The starting design is a 121-residue nanobody, numbered sequentially along its chain, set against a putative RNase H-like HicB family nuclease from Acidobacteriaceae. Every structure and outcome here reflects a computed view of the interface, and none is a laboratory measurement.

Target sequence: MTKTFLVVYAKVPGKNFAGQAPDVPGCVSAGDTLEEMRVMMREGLESHFQVMTEYGERLPEPATTSVDFKDDDFEDVEYFVVEHLQVEMPVQHHKGEAISA

Starting nanobody: QVQLVESGGGLVQAGGSLRLSCAASGFTSDVYVMHWYRQAPGKEREWVAAITSTNDNTHYADSVKGRFTISRDNAKNTVYLQMNSLKPEDTAVYYCNVNEFLGKFDLDTYWGQGTQVTVSA

Predicted structure:
Amino acid sequence: MTKTFLVVYAKVPGKNFAGQAPDVPGCVSAGDTLEEMRVMMREGLESHFQVMTEYGERLPEPATTSVDFKDDDFEDVEYFVVEHLQVEMPVQHHKGEAISA
Amino acid sequence: QVQLVESGGGLVQAGGSLRLSCAASGFTSDVYVMHWYRQAPGKEREWVAAITSTNDNTHYADSVKGRFTISRDNAKNTVYLQMNSLKPEDTAVYYCNVNEFLGKFDLDTYWGQGTQVTVSA
Repeated sequence: MTKTFLVVYAKVPGKNFAGQAPDVPGCVSAGDTLEEMRVMMREGLESHFQVMTEYGERLPEPATTSVDFKDDDFEDVEYFVVEHLQVEMPVQHHKGEAISA
Repeated sequence: QVQLVESGGGLVQAGGSLRLSCAASGFTSDVYVMHWYRQAPGKEREWVAAITSTNDNTHYADSVKGRFTISRDNAKNTVYLQMNSLKPEDTAVYYCNVNEFLGKFDLDTYWGQGTQVTVSA
């Protein structure tokens, strides 16, 4: 089963991209190119969800559909890339049951 | 400031194995991503693998999946790249790289000096 999450990549001047998904706080990724960011972000989210399942946590649902960037969000950020990323979701089980990835 | 020192490179025959190490020091945050990159002479730098500090998530370029394994020893602040089934096309200088997160989308980037890996036919 797949779900589509909005993801944000920030290009820091002279440095790599930093990536986050607003609906999945605590999952951060970095990469040197946009293609690398897509790999890092997709696999990072999938691994993050697997860990959440192993600890019996409820998986987040995609809810954010757009991002309103404020002036201070561009402090030390050259530009943002916003995209919708298809992510493979684990089967959510009753508390205490683990799923192998 | 973060300092990175790679080691473990060398000459090996095709089909062989090597383990690279990246010893890190000087972190001011416990949220970072460590990468391995490689660069062959006359070619552009290529991303190889990555591991996160927060949950040890691992990621690999397609060209190395199933052959290379990245891992981390938190107690030693050291990241490893286990390279198996090596091919002549894996010949390159391998670099360790860190992105240290200092806040929302605020990161610093650091590079090591590189270690040479040569795979003979």

The binder's CDR3 lies across the target's strands, resting F101, F105 and L107 on largely nonpolar side chains. CDR2 and framework W47 meet the target helix running through E36, M40 and E43. Binder R45, K65 and D108 form salt bridges with target D32, E43 and K15, respectively.

The first variant is K104A+L107Y+T109V, all in CDR3. L107 packs on target V12 and A18, while K104 grazes target Q20 and D73, and T109 grazes target K15 and N16. Under this variant, interaction with the target is predicted to be disfavoured. No reliable pose emerges, so the contacts cannot explain the loss.

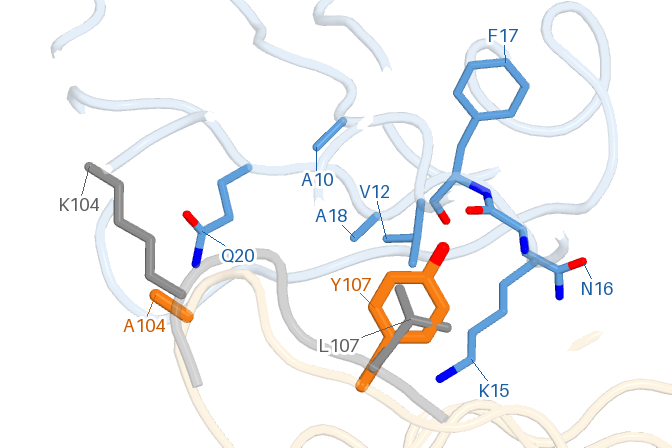
L107Y and K104A laid onto the earlier pose, with old side chains gray, new ones orange and target residues, including V12, A18 and Q20, blue. The close-ups each come from a single predicted structure, whose polar contacts are dashed; the description keeps to bonds found in a majority of the models.

F105Y+D106E changes a CDR3 ring that packs on target V8, A10, Q20 and F80, and a neighbour with no lasting contact. Carrying both, the binder forms a predicted interaction stronger than that of the starting design, and becomes the running best. Y105 keeps most of the packing, adds target V77 and hydrogen-bonds to target Q20, while E106 stays unengaged. A hydroxyl plausibly suits this partly polar patch, although neither substitution is tested alone.

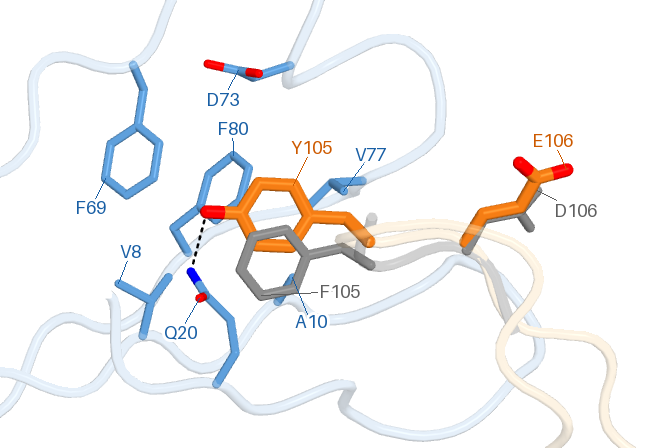
F105Y and D106E with target V8, A10, Q20, V77 and F80.

L107N replaces the leucine now lying against target V12, N16 and A18. Predicted binding after this substitution is sharply reduced. The variant has no dependable pose, and lost nonpolar packing may be costly in this background.

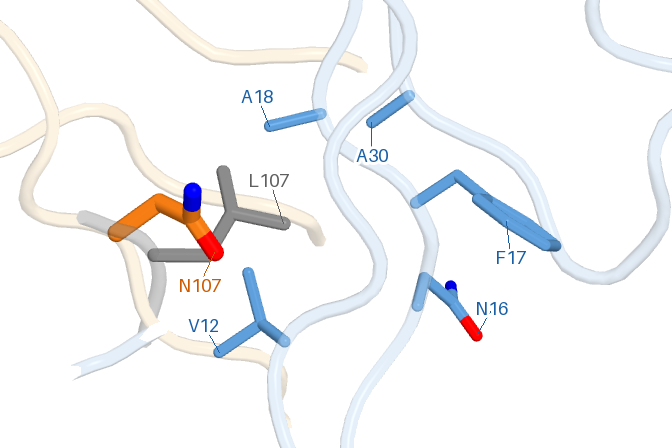
L107N laid onto the earlier pose, with target V12, N16 and A18.

H59F+N99W removes two hydrogen-bonding side chains: H59 in CDR2 bonds to target E43 and packs on M40, and N99 in CDR3 bonds to target N16 and packs on A30. Interaction is predicted to be strongly disfavoured. The binder cannot be placed with confidence, perhaps because the new rings cannot reproduce those bonds.

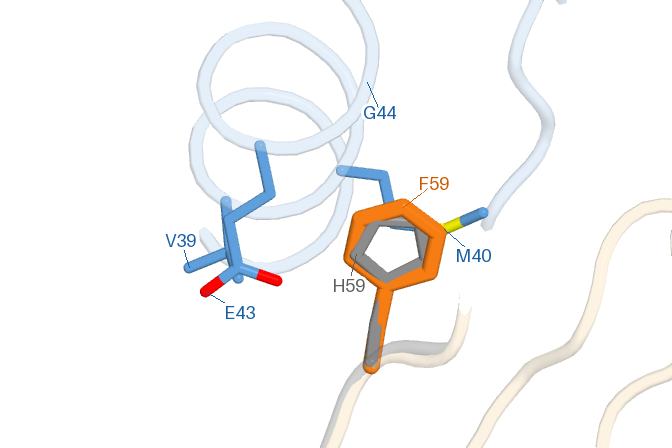
H59F laid onto the earlier pose, with target M40 and E43.

D108T+T109I alters the CDR3 residues facing target K15, which D108 engages by a salt bridge and T109 by packing. Carrying the pair, the binder forms a much weaker predicted interaction than the running best. No clear pose results, and loss of the charge pair is a likely contributor.

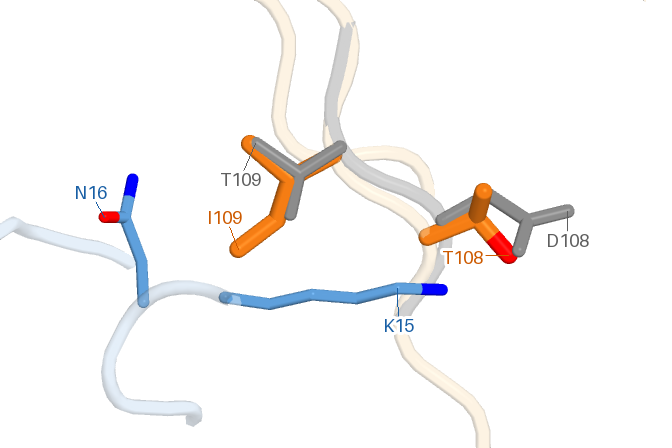
T109I and D108T laid onto the earlier pose, with target K15 and N16.

In N57A+H59M+T109E, the outgoing N57 of CDR2 hydrogen-bonds to target S47, H59 contacts target M40 and E43, and T109 rests on target K15. Predicted binding is improved, and all three substitutions carry forward. A57 packs on target S47 and H48, M59 on target M40, E43 and G44, and E109 bonds to target N16 despite the like charge of target D32 nearby. Binder N55 gains a hydrogen bond to target H48, while binder Y37 leaves target D32. Closer nonpolar packing on the helix may be responsible, but the substitutions share the credit.

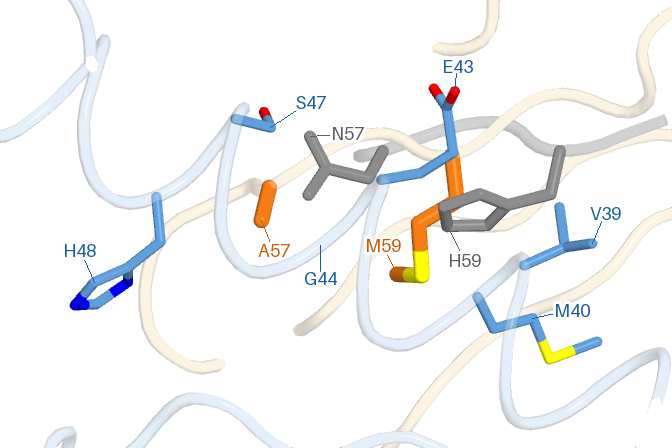
H59M and N57A with target M40, E43, G44, S47 and H48.

D56T+Y105K changes a CDR2 residue that only brushes target S47, and the tyrosine covering target V8, A10, V77 and F80. Under this variant, interaction is predicted to be heavily disfavoured. The pose is unresolved, and a charged lysine is probably a poor cover for this mostly hydrophobic patch.

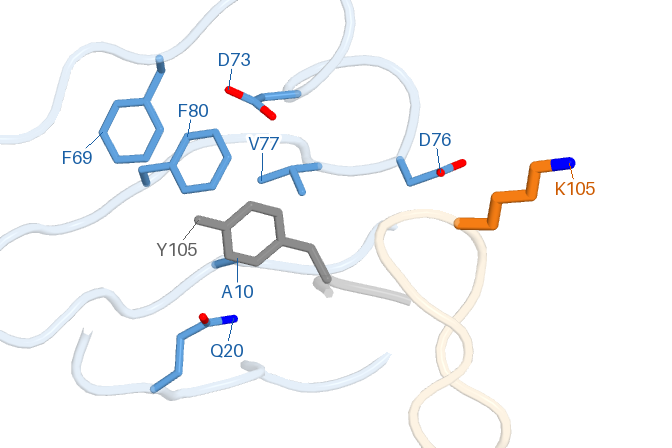
Y105K laid onto the earlier pose, with target A10, Q20, V77 and F80.

A57N+N99D+Y105F reverts two positions, now packed on the target's helix and strands respectively, and charges the asparagine that bonds to target N16. The binder forms a far weaker predicted interaction than the running best. N57 bonds to target G44 and S47, and F105 packs on target V8, Q20 and F80, but D99 holds no contact and binder H35 loses its bond to the target A30 backbone. Position 99 may need a neutral amide, though the reversions could also contribute.

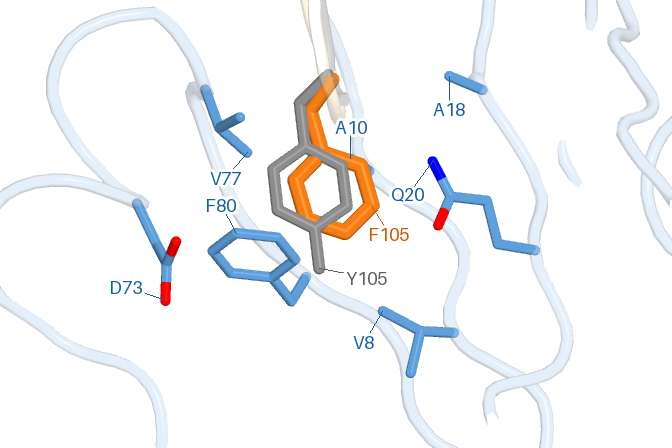
Y105F with target V8, A10, Q20 and F80.

N55T replaces the CDR2 asparagine that bonds to target H48 and packs on H48 and V51. Predicted binding is essentially unchanged, and the running best stands. T55 packs on target G26 and H48 without the hydrogen bond, suggesting that the bond is dispensable or that the new packing compensates.

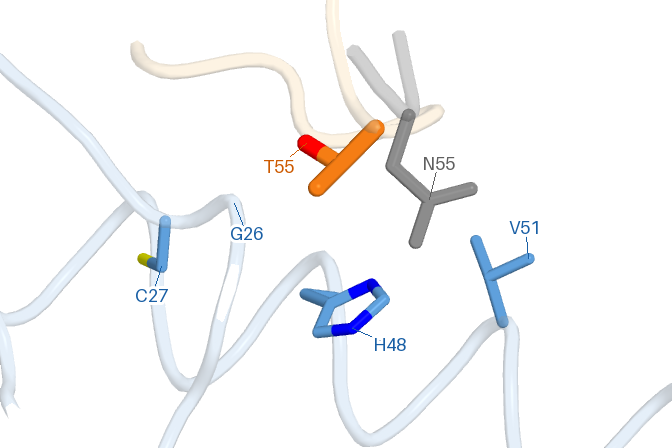
N55T with target G26, H48 and V51.

N55S+A57G+L107Y shrinks two residues that lie against target H48 and enlarges the leucine on target V12 and A18. Interaction is predicted to be disfavoured. S55 keeps only its packing on target H48, and G57 scarcely reaches the helix. Y107 packs on target K15, A18 and A30 and bonds to the N16 backbone, while E109 loses its bond to target N16. Thinner helix packing may outweigh what the tyrosine adds.

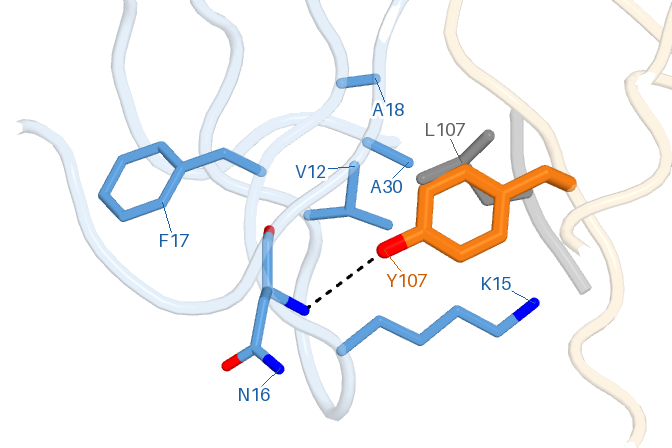
L107Y with target V12, K15, N16, A18 and A30.

N55V+F101Y+E106M alters the asparagine at target H48, the CDR3 ring on target A18 and V28, and a glutamate near the like-charged target D76. Carrying these, the binder forms a much weaker predicted interaction than the running best. No credible pose is found, although a hydroxyl at 101 might sit badly on those nonpolar residues.

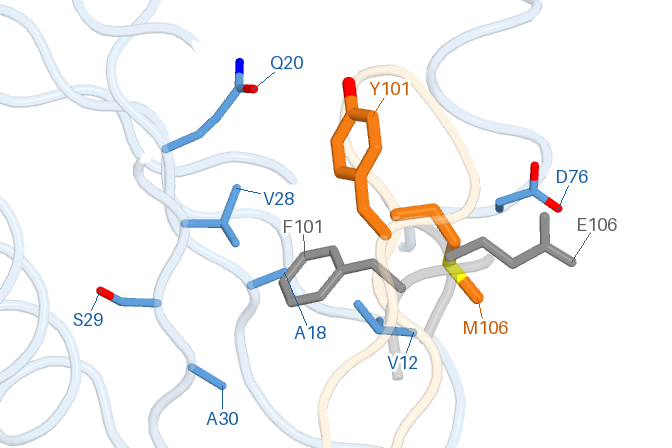
F101Y and E106M with target A18, V28 and D76.

N55L+T58G+E109L changes three hydrogen-bonding residues: N55 reaches target H48, the backbone of T58 in CDR2 reaches target S47, and E109 reaches target N16. Predicted binding is greatly reduced. The placement is uncertain, but the leucines cannot form side-chain hydrogen bonds, and glycine may loosen CDR2.

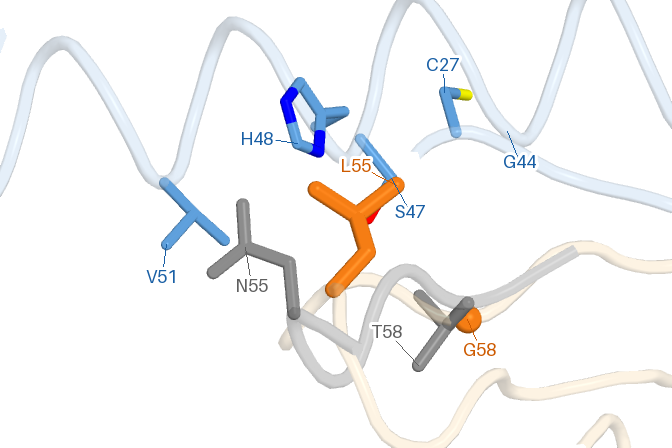
N55L and T58G laid onto the earlier pose, with target S47, H48 and V51.

N55D+F101K+L107D puts charges where the binder meets target H48, target A18 and V28, and target V12 and A18, respectively. Under this variant, interaction is predicted to be strongly disfavoured. No trustworthy pose remains, consistent with the cost of burying charge against nonpolar strands.

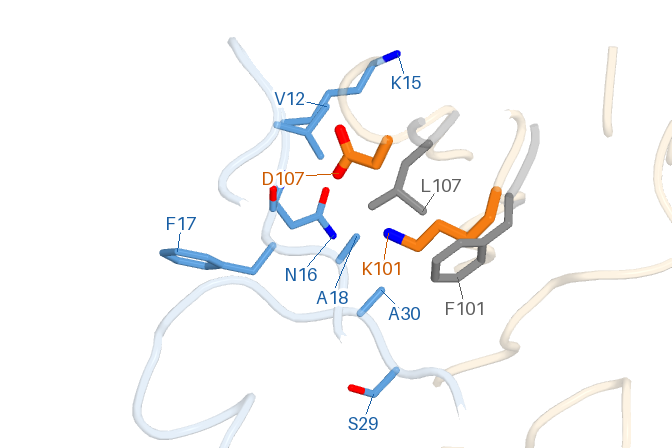
F101K and L107D laid onto the earlier pose, with target V12, A18 and A30.

M59W+D108W replaces the methionine on target M40, E43 and G44 and the aspartate paired with target K15. The binder forms a far weaker predicted interaction than the running best. Without a firm pose, crowding at the helix and the missing salt bridge are both possible causes.

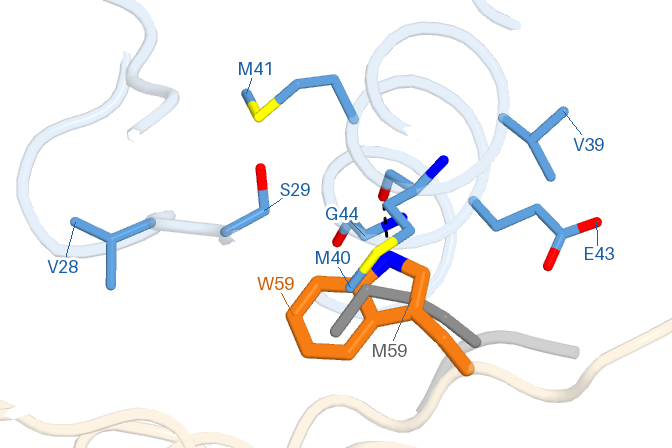
M59W with target M40, E43 and G44.

A57K+D108N lengthens the alanine against target S47 and H48 and neutralizes the partner of target K15. Predicted binding is sharply reduced. The binder finds no settled placement; lysine may not fit at 57, and asparagine cannot sustain the salt bridge.

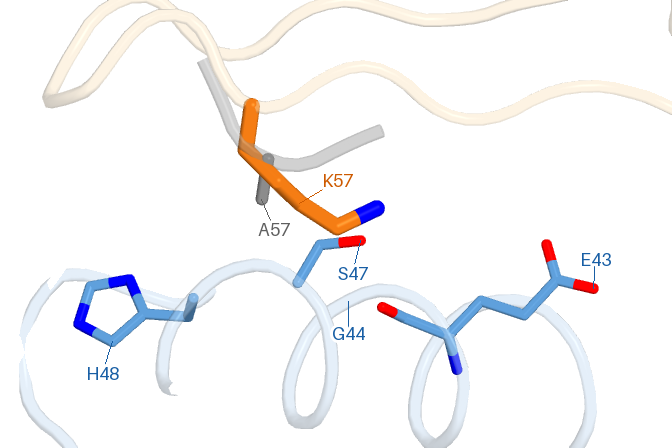
A57K with target E43, G44, S47 and H48.

L107N returns, now in the background containing A57, M59 and E109, where the leucine packs on target V12 and A18. Interaction is predicted to be favoured, and the variant becomes the running best. N107 gives up that packing, keeps the backbone hydrogen bond to target K15 and adds a bond to target N16. The same substitution fared far worse earlier, so its value depends on context. The intervening changes may hold the binder where the amide can reach its partner, though the contacts do not establish this.

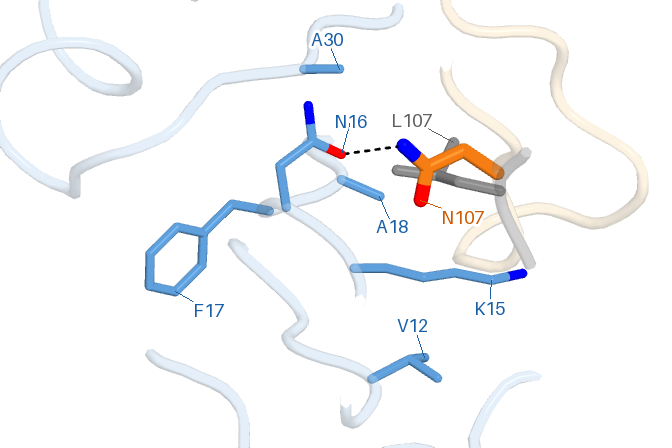
L107N with target V12, K15, N16 and A18.

T58V+Y105I changes the threonine whose backbone bonds to target S47 and the tyrosine now packed on target V8, A10, Q20, D73 and F74. Carrying both, the binder forms a much weaker predicted interaction than the running best. No convincing pose is obtained, and isoleucine probably cannot span the surface that the ring covers.

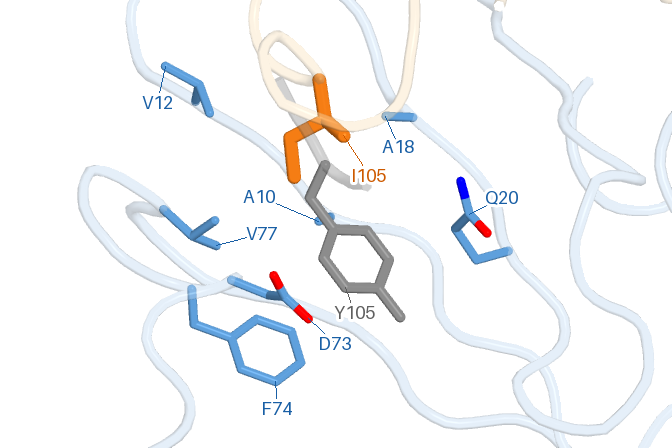
Y105I laid onto the earlier pose, with target A10, Q20, D73 and F74.

The best design overall carries N57A+H59M+F105Y+D106E+L107N+T109E. It is predicted to bind far better than the starting design, with moderate confidence in the modelled interface.

Final nanobody: QVQLVESGGGLVQAGGSLRLSCAASGFTSDVYVMHWYRQAPGKEREWVAAITSTNDATMYADSVKGRFTISRDNAKNTVYLQMNSLKPEDTAVYYCNVNEFLGKYENDEYWGQGTQVTVSA

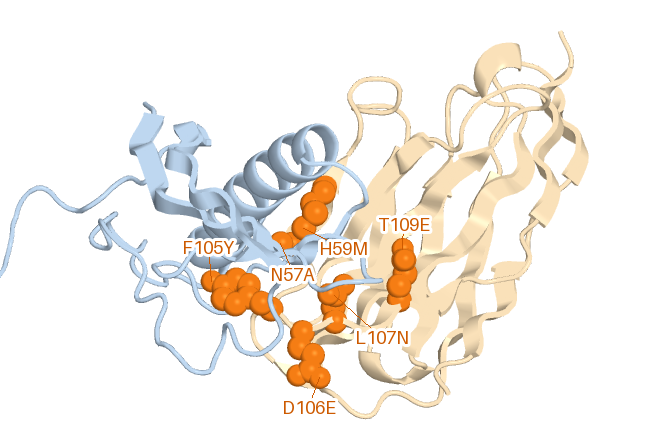
The final complex, with the target pale blue, the binder pale orange and side chains that differ from the start as orange spheres.

Against this target, the predictions favour a binder that joins two packed surfaces with a polar edge. On the target's strands they favour aromatic rings, with F101 over A18 and V28 and Y105 over V8, A10 and Q20. On the target's helix they favour a small A57 and a flexible, nonpolar M59 beside framework W47, with asparagine or threonine at 55 facing H48. At target K15 and N16 they favour an acidic D108 and hydrogen-bonding N99, N107 and E109, with N107 helping only once the substitutions at 57, 59 and 109 are present. The framework salt bridges from R45 and K65 persist from the start. They disfavour variants with charge at 99, 101 or 105, bulky rings at 59, or no acid at 108, although each of these is seen only alongside other substitutions.